User: A lone arginine stands in a loop beside a run of mostly hydrophobic strand residues. That is the site, on a Halobacterial output domain-containing protein from Halorubellus, and the binder is a nanobody.

The target sequence is: MNAPSFEPTFDADDGRYHLECSWDGRDQPGLVVIQAVADVLGRDPLDLEPLQATVDVDALTKLLTRHETPSLLVTFEYADATVTIDRSGSVTIDPD

The starting nanobody is: QVQLQESGGGLVQAGGSLRLSCAASGSISSDDAMGWYRQAPGKQRELVAAITGPRVLIYANSVKGRFTISRDNAANTVYLQMNSLKPEDTAVYYCNVDDDVFLEGENNYWGQGTQVTVSS

This is the structural model for those sequences.
């Protein structure tokens, strides 16, 4: 029930880091992105730039969790990485 | 008021490519989301791709890796490059401008649509 560890796994076939989450559970997209990117980059999450400067975190959460929203991928650059995130809970991180 | 003009639709063979363009006239903020929806006969309109702010891209899973959205802010024009087209991509494609970063705005504008037909 407490905040789980967000540790992406490297996939040698695509050269990217992957994590599976659950938006219907306790996982919040903005927090997941910050922590997963920090883990991939080997940095303290508190040293990353604010995610809100890149994306509207509340709007991102609504897009990923609302029933009427079609199945979507959201892609953006954050803190020297490209992040792709979808409604199924798949998070992909491609470090620069 | 915002007026949207789509172009670039047509008939293409499966595996082919098309590039859609949508020029917007009127007052548009660079923070407004611009994008493409499509509607096939008998189906609900669905989001295909959108670009919101300068750096956030949104794609339907069905077009991942095949379609690329881009925006020319100086021309207030959004583009959709559609590669590896399939018959299930056949639809009327509509340009959309939305004042909400993630397509939740109450002030949005639609073009008249452009037909894309992909033959097998």

How do they meet?

Advisor: All structures and binding changes here are computed, not measured. Numbering runs sequentially along each chain, not by an antibody scheme.

The binder's CDR2 lies along a target strand, with Leu57 and Tyr59 hydrogen-bonding backbone to backbone with target Thr75 and Leu73. Framework Asn61 continues the pairing at target Ser71. Binder Val56 rests on target Val55, and Ile58 on target Leu72 and Val74. In CDR3, Phe102 covers target Ala59 and Leu63, while Glu104 forms a salt bridge with that arginine, target Arg66.

Each trial edits the binder and is judged against the incumbent, the best design so far.

User: How does isoleucine 58 to methionine compare with the starting design?

Advisor: It falls short in predicted affinity. Ile58 touches target Leu72 and Val74, whereas methionine keeps only Val74. A branched side chain probably fills this hydrophobic patch better than a flexible, linear one.

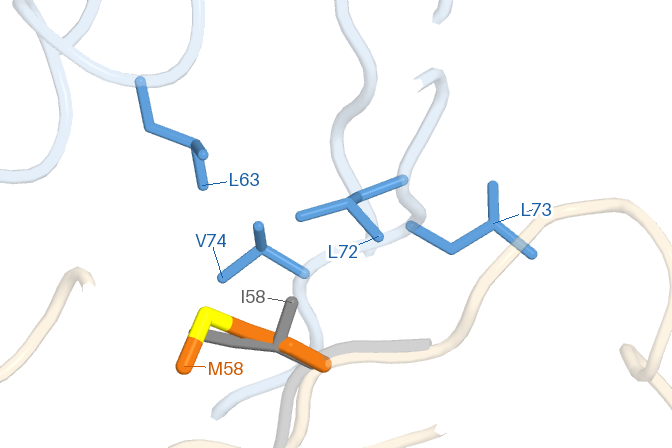
Isoleucine 58 to methionine near target Leu72 and Val74, with the old side chain gray, the new one orange and target residues blue. Throughout, dashed lines are the polar contacts of just the one model drawn; some don't hold up in repeat predictions, and the text doesn't count them.

User: Where does isoleucine 58 to tryptophan, with glutamate 104 to tryptophan, rank?

Advisor: Far below the incumbent in predicted binding. No reliable pose emerges. Tryptophan may crowd the space against target Leu72 and Val74, and it cannot replace the salt bridge to target Arg66. Either edit could be responsible.

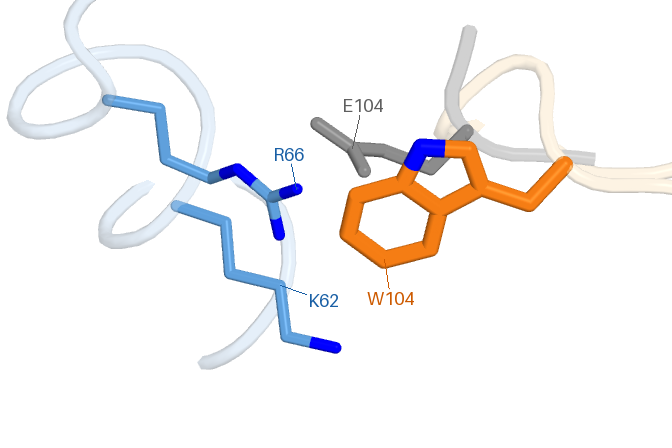
Glutamate 104 to tryptophan, laid onto the earlier pose, near target Lys62 and Arg66.

User: Does leucine 57 to threonine, with glutamate 104 to glutamine, loosen the hold?

Advisor: Yes, the modelled hold is reduced. Thr57 keeps the strand pairing and adds a hydrogen bond to the backbone of target Thr75, but neutral Gln104 only grazes target Arg66. The lost salt bridge may outweigh the new bond.

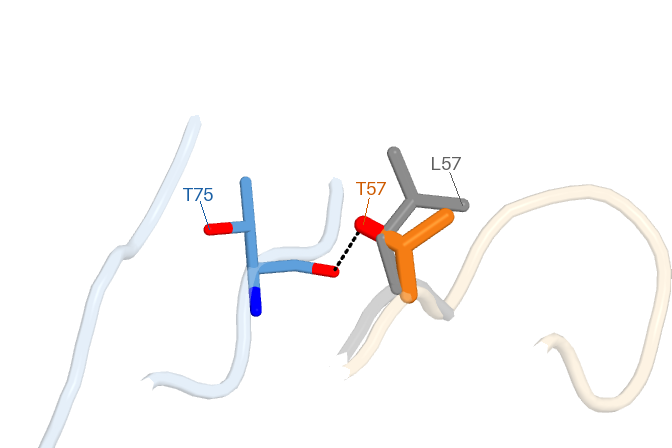
Leucine 57 to threonine beside target Thr75.

User: Is leucine 57 to histidine likely to make the binder stickier?

Advisor: No, predicted binding is about unchanged, so the incumbent stays. Histidine makes the same backbone bond to target Thr75, which needs no particular side chain. Binder Tyr59 gains packing on target Leu73, without evident benefit.

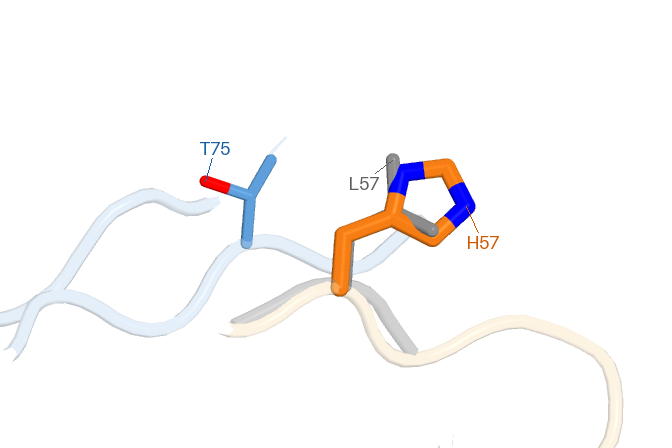
Leucine 57 to histidine beside target Thr75.

User: How does leucine 57 to asparagine, with isoleucine 58 to tyrosine, compare?

Advisor: It falls far short in predicted affinity. The model cannot place it confidently. A large ring may again fit poorly against target Leu72 and Val74, though asparagine, which tends to disfavor strands, could also disturb the pairing with target Thr75.

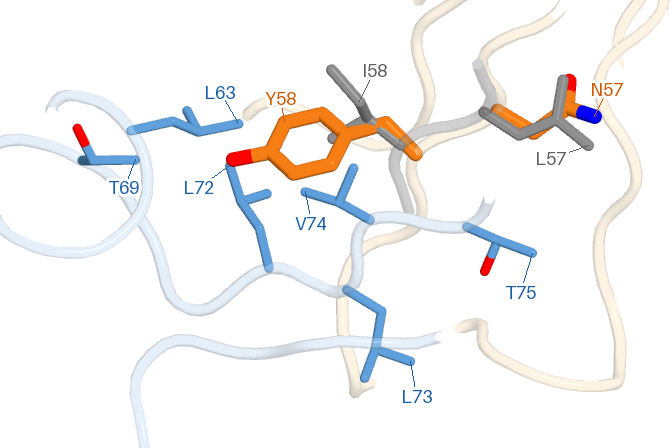
Leucine 57 to asparagine and isoleucine 58 to tyrosine, laid onto the earlier pose, near target Leu72, Val74 and Thr75.

User: How should valine 56 to glycine, with tyrosine 59 to isoleucine, be ranked?

Advisor: Far below the incumbent in the predictions, with no dependable pose. Glycine removes the side chain that meets target Val55, while isoleucine removes the ring beside target Leu73. Their effects cannot be separated.

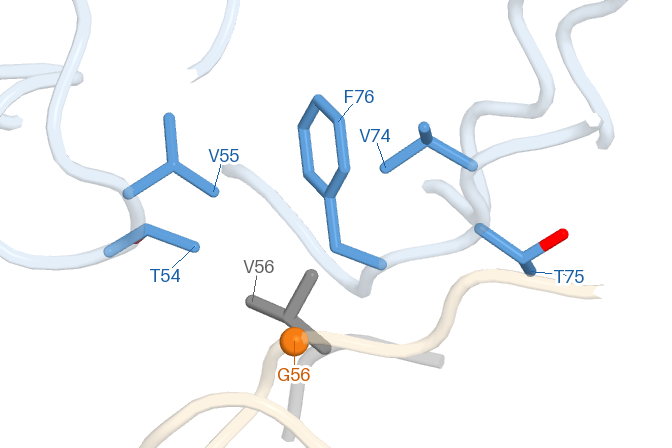
Valine 56 to glycine, laid onto the earlier pose, near target Val55 and Phe76.

User: Does phenylalanine 102 to leucine reduce the hold?

Advisor: No, the predicted hold becomes firmer, and this is the new incumbent. Phe102 lies on target Ala59 and Leu63, yet leucine makes no persistent contact. Instead, binder Val101 reaches target Leu63, and binder Asn61 replaces Leu47 against target Leu72. The smaller side chain may let the interface settle differently.

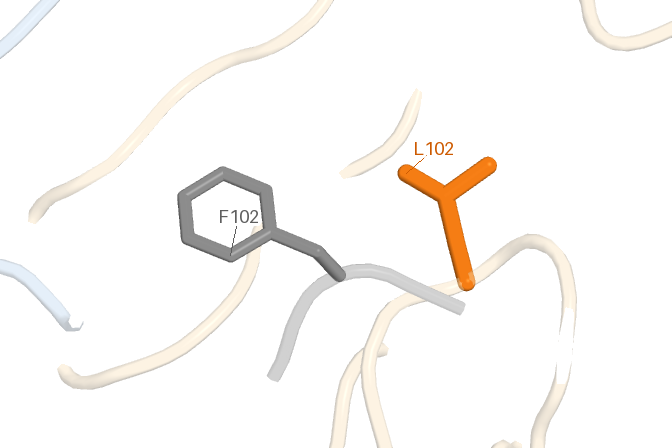
Phenylalanine 102 to leucine, with the old binder laid onto the new pose and no target residue close enough to draw.

User: Would arginine 55 to glutamate, with leucine 57 to glycine, make it stickier?

Advisor: No, it is expected to be much less sticky. Arg55 brushes target Thr75, Phe76 and Glu77, and glutamate no longer reaches Glu77. Gly57 keeps its backbone bond, and binder Tyr59 gains contact with target Thr75. Contacts explain little here, but charge repulsion or a floppier strand could contribute.

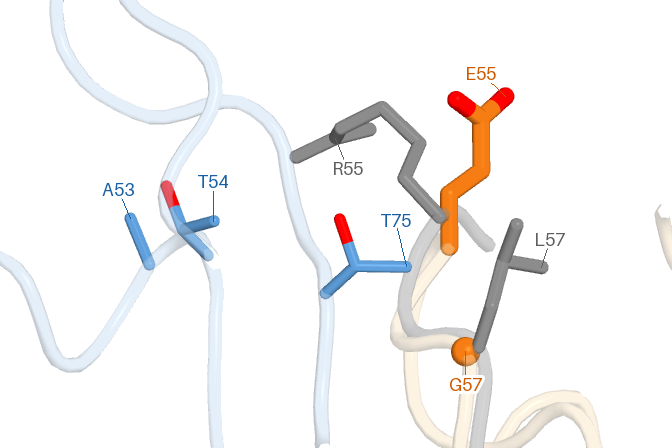
Arginine 55 to glutamate and leucine 57 to glycine near target Ala53, Thr54 and Thr75.

User: How does leucine 57 to histidine compare now that Leu102 is in the binder?

Advisor: It matches the incumbent closely in predicted affinity and is not kept. The backbone bond persists, and the ring now leans on target Thr75. Extra contact need not mean an improvement.

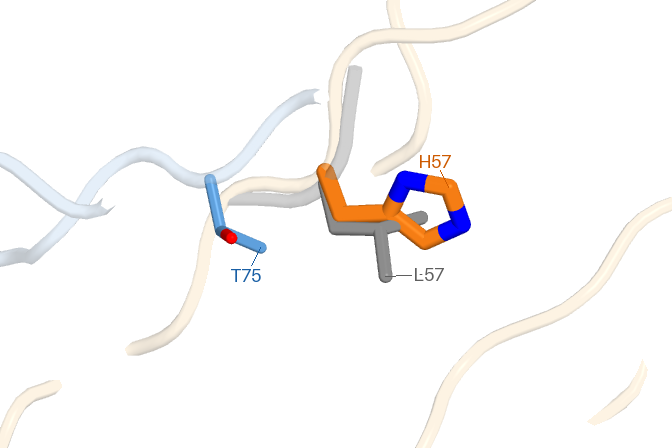
Leucine 57 to histidine next to target Thr75.

User: Where does proline 54 to arginine, with tyrosine 59 to phenylalanine, rank?

Advisor: Above the incumbent in predicted binding, so both edits carry forward. Pro54 has no lasting contact, whereas arginine hydrogen-bonds to the backbone of target Gln52 and Ala53 and rests on target Thr54. Phe59 preserves tyrosine's backbone bond and packing with target Leu73. The gain comes despite losing the Val101 contact with target Leu63 and the salt bridge to target Arg66. Arginine's reach to the helix is a plausible cause, but neither edit is isolated.

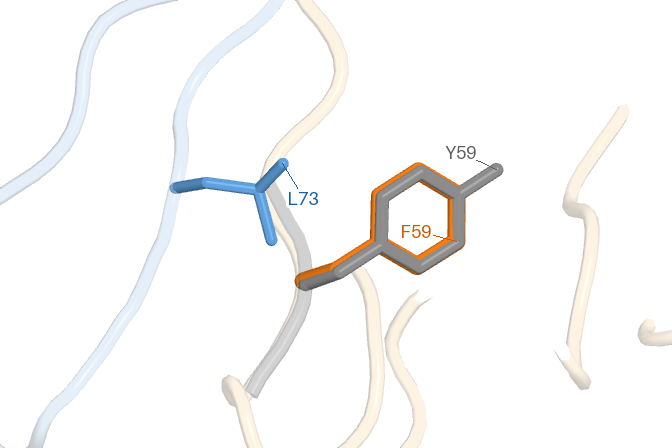
Tyrosine 59 to phenylalanine beside target Leu73.

User: Does arginine 54 to leucine, with valine 56 to threonine, weaken the hold?

Advisor: No, the computed hold is about the same, and the incumbent stays. Leu54 trades the hydrogen bonds for packing on target Thr54 and Val55. Thr56 keeps valine's contact with target Phe76 but loses Val55. Binder Ile58 and Val101 both reach target Leu63, and Val101 also meets target Ala59, so new hydrophobic contacts may offset the losses.

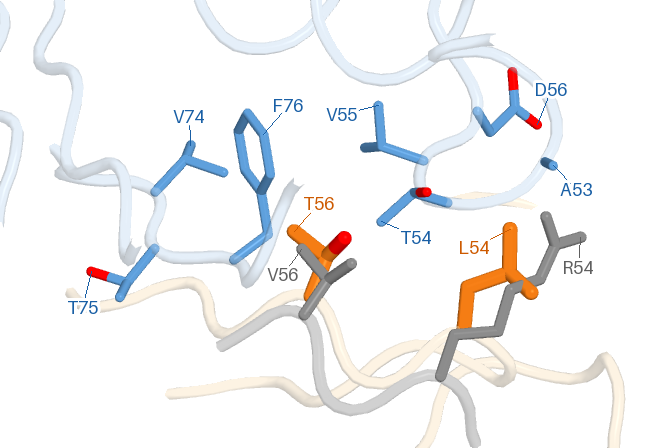
Arginine 54 to leucine and valine 56 to threonine near target Thr54, Val55 and Phe76.

User: Is arginine 54 to phenylalanine likely to be stickier?

Advisor: No, it is predicted to be less sticky. The ring cannot donate hydrogen bonds to target Gln52 and Ala53, and it finds no stable packing in exchange. Binder Leu47 also takes over from Asn61 at target Leu72.

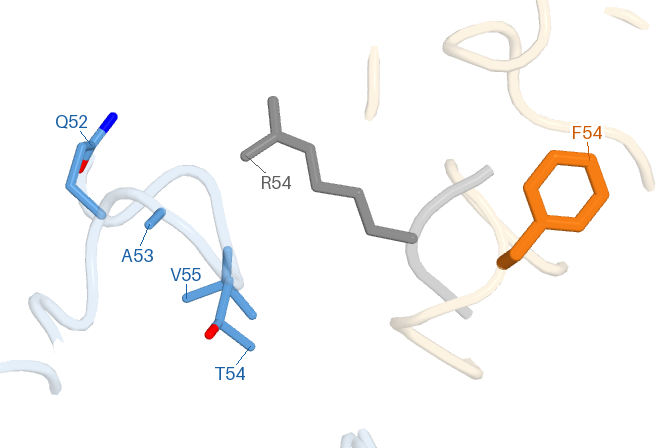
Arginine 54 to phenylalanine near target Gln52, Ala53 and Thr54.

User: How does leucine 57 to aspartate, with phenylalanine 59 to methionine, compare?

Advisor: It falls short of the incumbent in predicted affinity. Both backbone bonds survive, Asp57 touches target Thr75, and binder Ile58 reaches target Leu63. However, Met59 loses the ring's packing on target Leu73, a possible source of the drop.

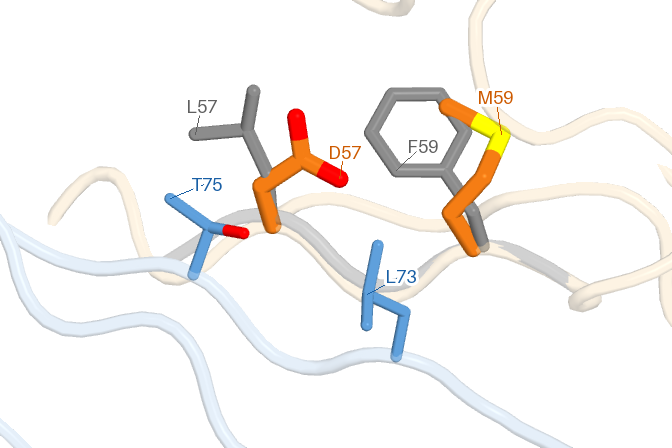
Leucine 57 to aspartate and phenylalanine 59 to methionine beside target Leu73 and Thr75.

User: And where does phenylalanine 59 to methionine rank alone?

Advisor: Far below the incumbent in modelled binding, with no trustworthy pose. This isolates position 59 and suggests that target Leu73 suits a flat ring better than a flexible chain. The contacts do not explain why the version with Asp57 suffers less.

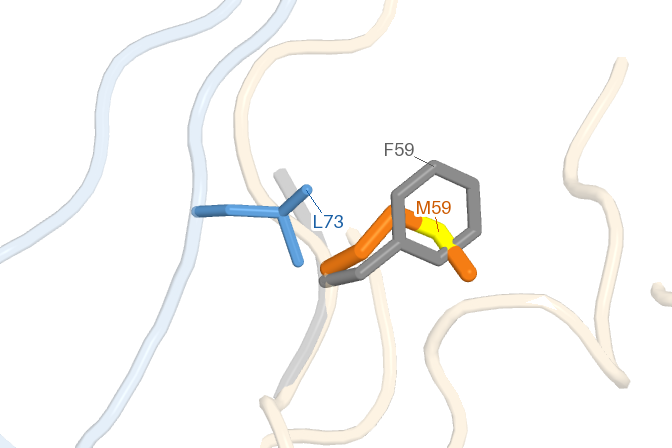
Phenylalanine 59 to methionine, laid onto the earlier pose, beside target Leu73.

User: Does arginine 54 to leucine, with phenylalanine 59 to asparagine, reduce the hold?

Advisor: Yes, the predicted hold is greatly reduced. Leu54 only skims target Ala53 and Thr54, and Asn59 keeps the backbone bond to target Leu73 without the packing. Binder Ile58 loses target Val74, and Asn61 loses a hydrogen bond to target Ser71, although the salt bridge to target Arg66 returns. Since Leu54 is tolerated alongside Thr56, the missing ring is the likelier cause.

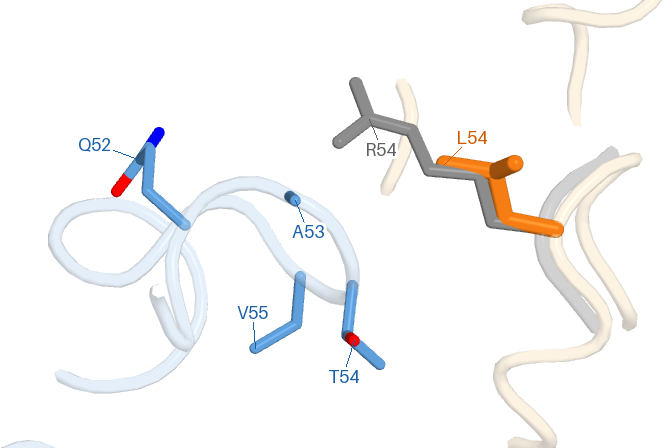
Arginine 54 to leucine near target Gln52, Ala53 and Thr54.

User: Would phenylalanine 59 to glycine make the binder stickier?

Advisor: No, it is expected to be far less sticky. No convincing pose is found. Glycine leaves nothing to cover target Leu73 and probably loosens the strand that pairs with it.

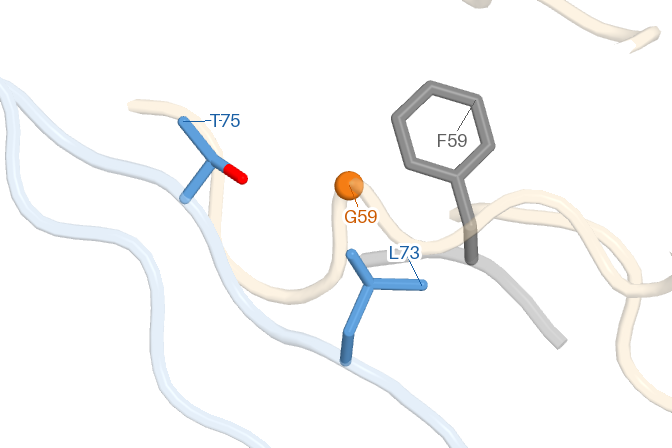
Phenylalanine 59 to glycine, laid onto the earlier pose, near target Leu73 and Thr75.

User: How does leucine 57 to tryptophan, with phenylalanine 59 to lysine, compare?

Advisor: It falls far short in predicted affinity. Trp57 spreads over target Thr75, Phe76 and Glu77, but Lys59 retains only the backbone bond to target Leu73. Binder Arg54 and Asn61 also lose hydrogen bonds to target Gln52 and Ser71, respectively. The added packing apparently cannot compensate.

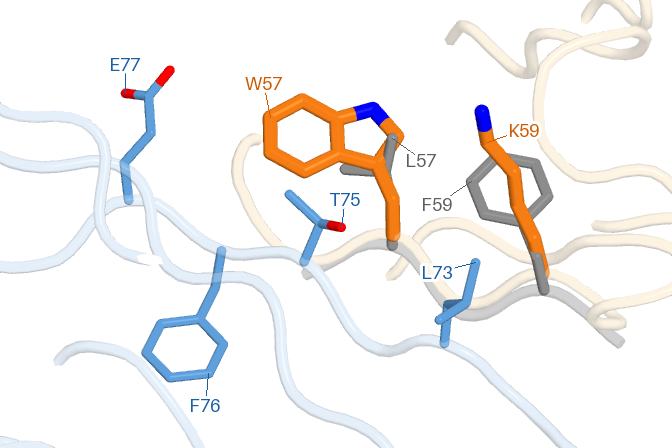
Leucine 57 to tryptophan and phenylalanine 59 to lysine near target Leu73, Thr75, Phe76 and Glu77.

User: Where does arginine 55 to proline, with aspartate 100 to glutamate, rank?

Advisor: Above the incumbent in predicted binding, and it takes over. Arg55 grazes target Thr75 and Phe76, and proline grazes only Phe76. Glu100 just reaches target Lys62, where aspartate has no regular contact. Proline might stiffen CDR2 and glutamate might attract the lysine, but such faint contacts do not settle the cause.

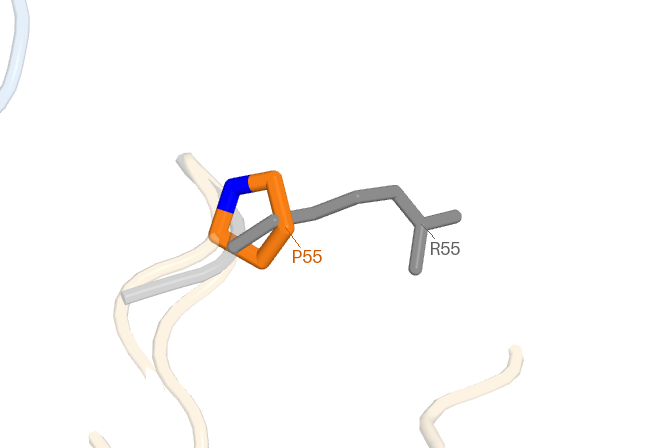
Arginine 55 to proline, with no target residue close enough to draw.

User: Does arginine 54 to proline, with leucine 102 to phenylalanine, loosen the hold?

Advisor: Yes, the modelled hold is reduced. Proline gives up the hydrogen bond to target Gln52. Leu102 now sits on target Leu63, and phenylalanine adds target Ala59, yet restoring these starting residues together is a loss.

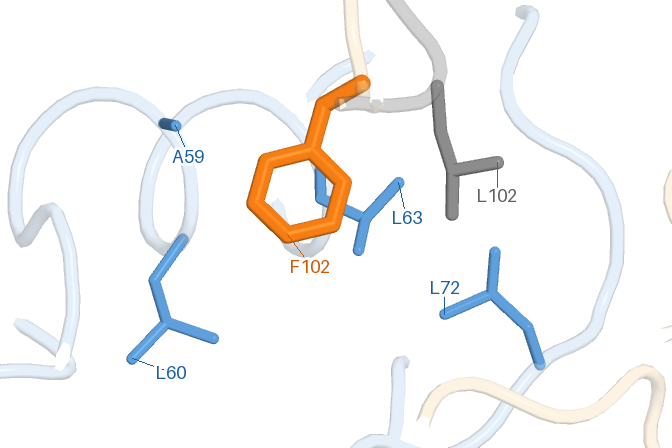
Leucine 102 to phenylalanine near target Ala59 and Leu63.

User: Which design is best overall?

Advisor: The incumbent carrying proline 54 to arginine, arginine 55 to proline, tyrosine 59 to phenylalanine, aspartate 100 to glutamate and phenylalanine 102 to leucine. Its predicted binding is far better than the starting design's, with a confidently modelled interface.

Its sequence is: QVQLQESGGGLVQAGGSLRLSCAASGSISSDDAMGWYRQAPGKQRELVAAITGRPVLIFANSVKGRFTISRDNAANTVYLQMNSLKPEDTAVYYCNVDDEVLLEGENNYWGQGTQVTVSS

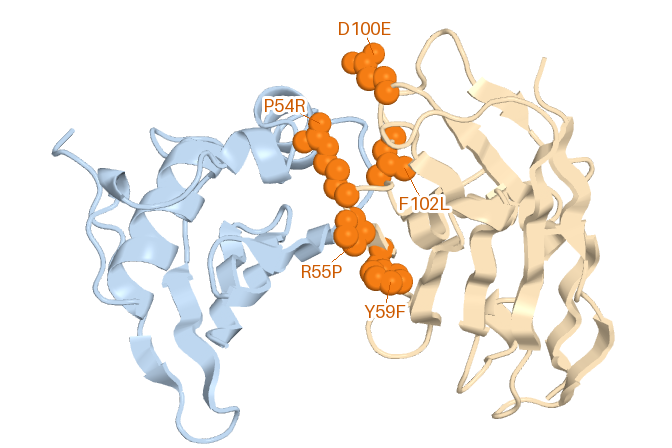
The final complex, with the target pale blue, the binder pale orange and side chains that differ from the start as orange spheres.

User: What does this target want from a binder?

Advisor: The predictions favor strand pairing from binder positions 57, 59 and 61 to target Thr75, Leu73 and Ser71, backed by hydrophobic packing. That means an aromatic ring at 59 over target Leu73, isoleucine at 58 against target Leu72 and Val74, and valine at 56 near target Val55 and Phe76. Position 57 accepts leucine or histidine.

Around that core, they favor arginine at 54 reaching the backbone of target Gln52, though leucine with Thr56 does about as well. Leucine beats phenylalanine at 102 near target Leu63, with binder Leu103 resting on target Lys62. Pro55 and Glu100 are favored as a pair. The salt bridge to target Arg66 is absent from the best design.

They argue against nonaromatic residues at 59, methionine at 58 and phenylalanine at 54. Large rings at 58 and glycine at 56 or 57 also look risky, though those appear only alongside other edits.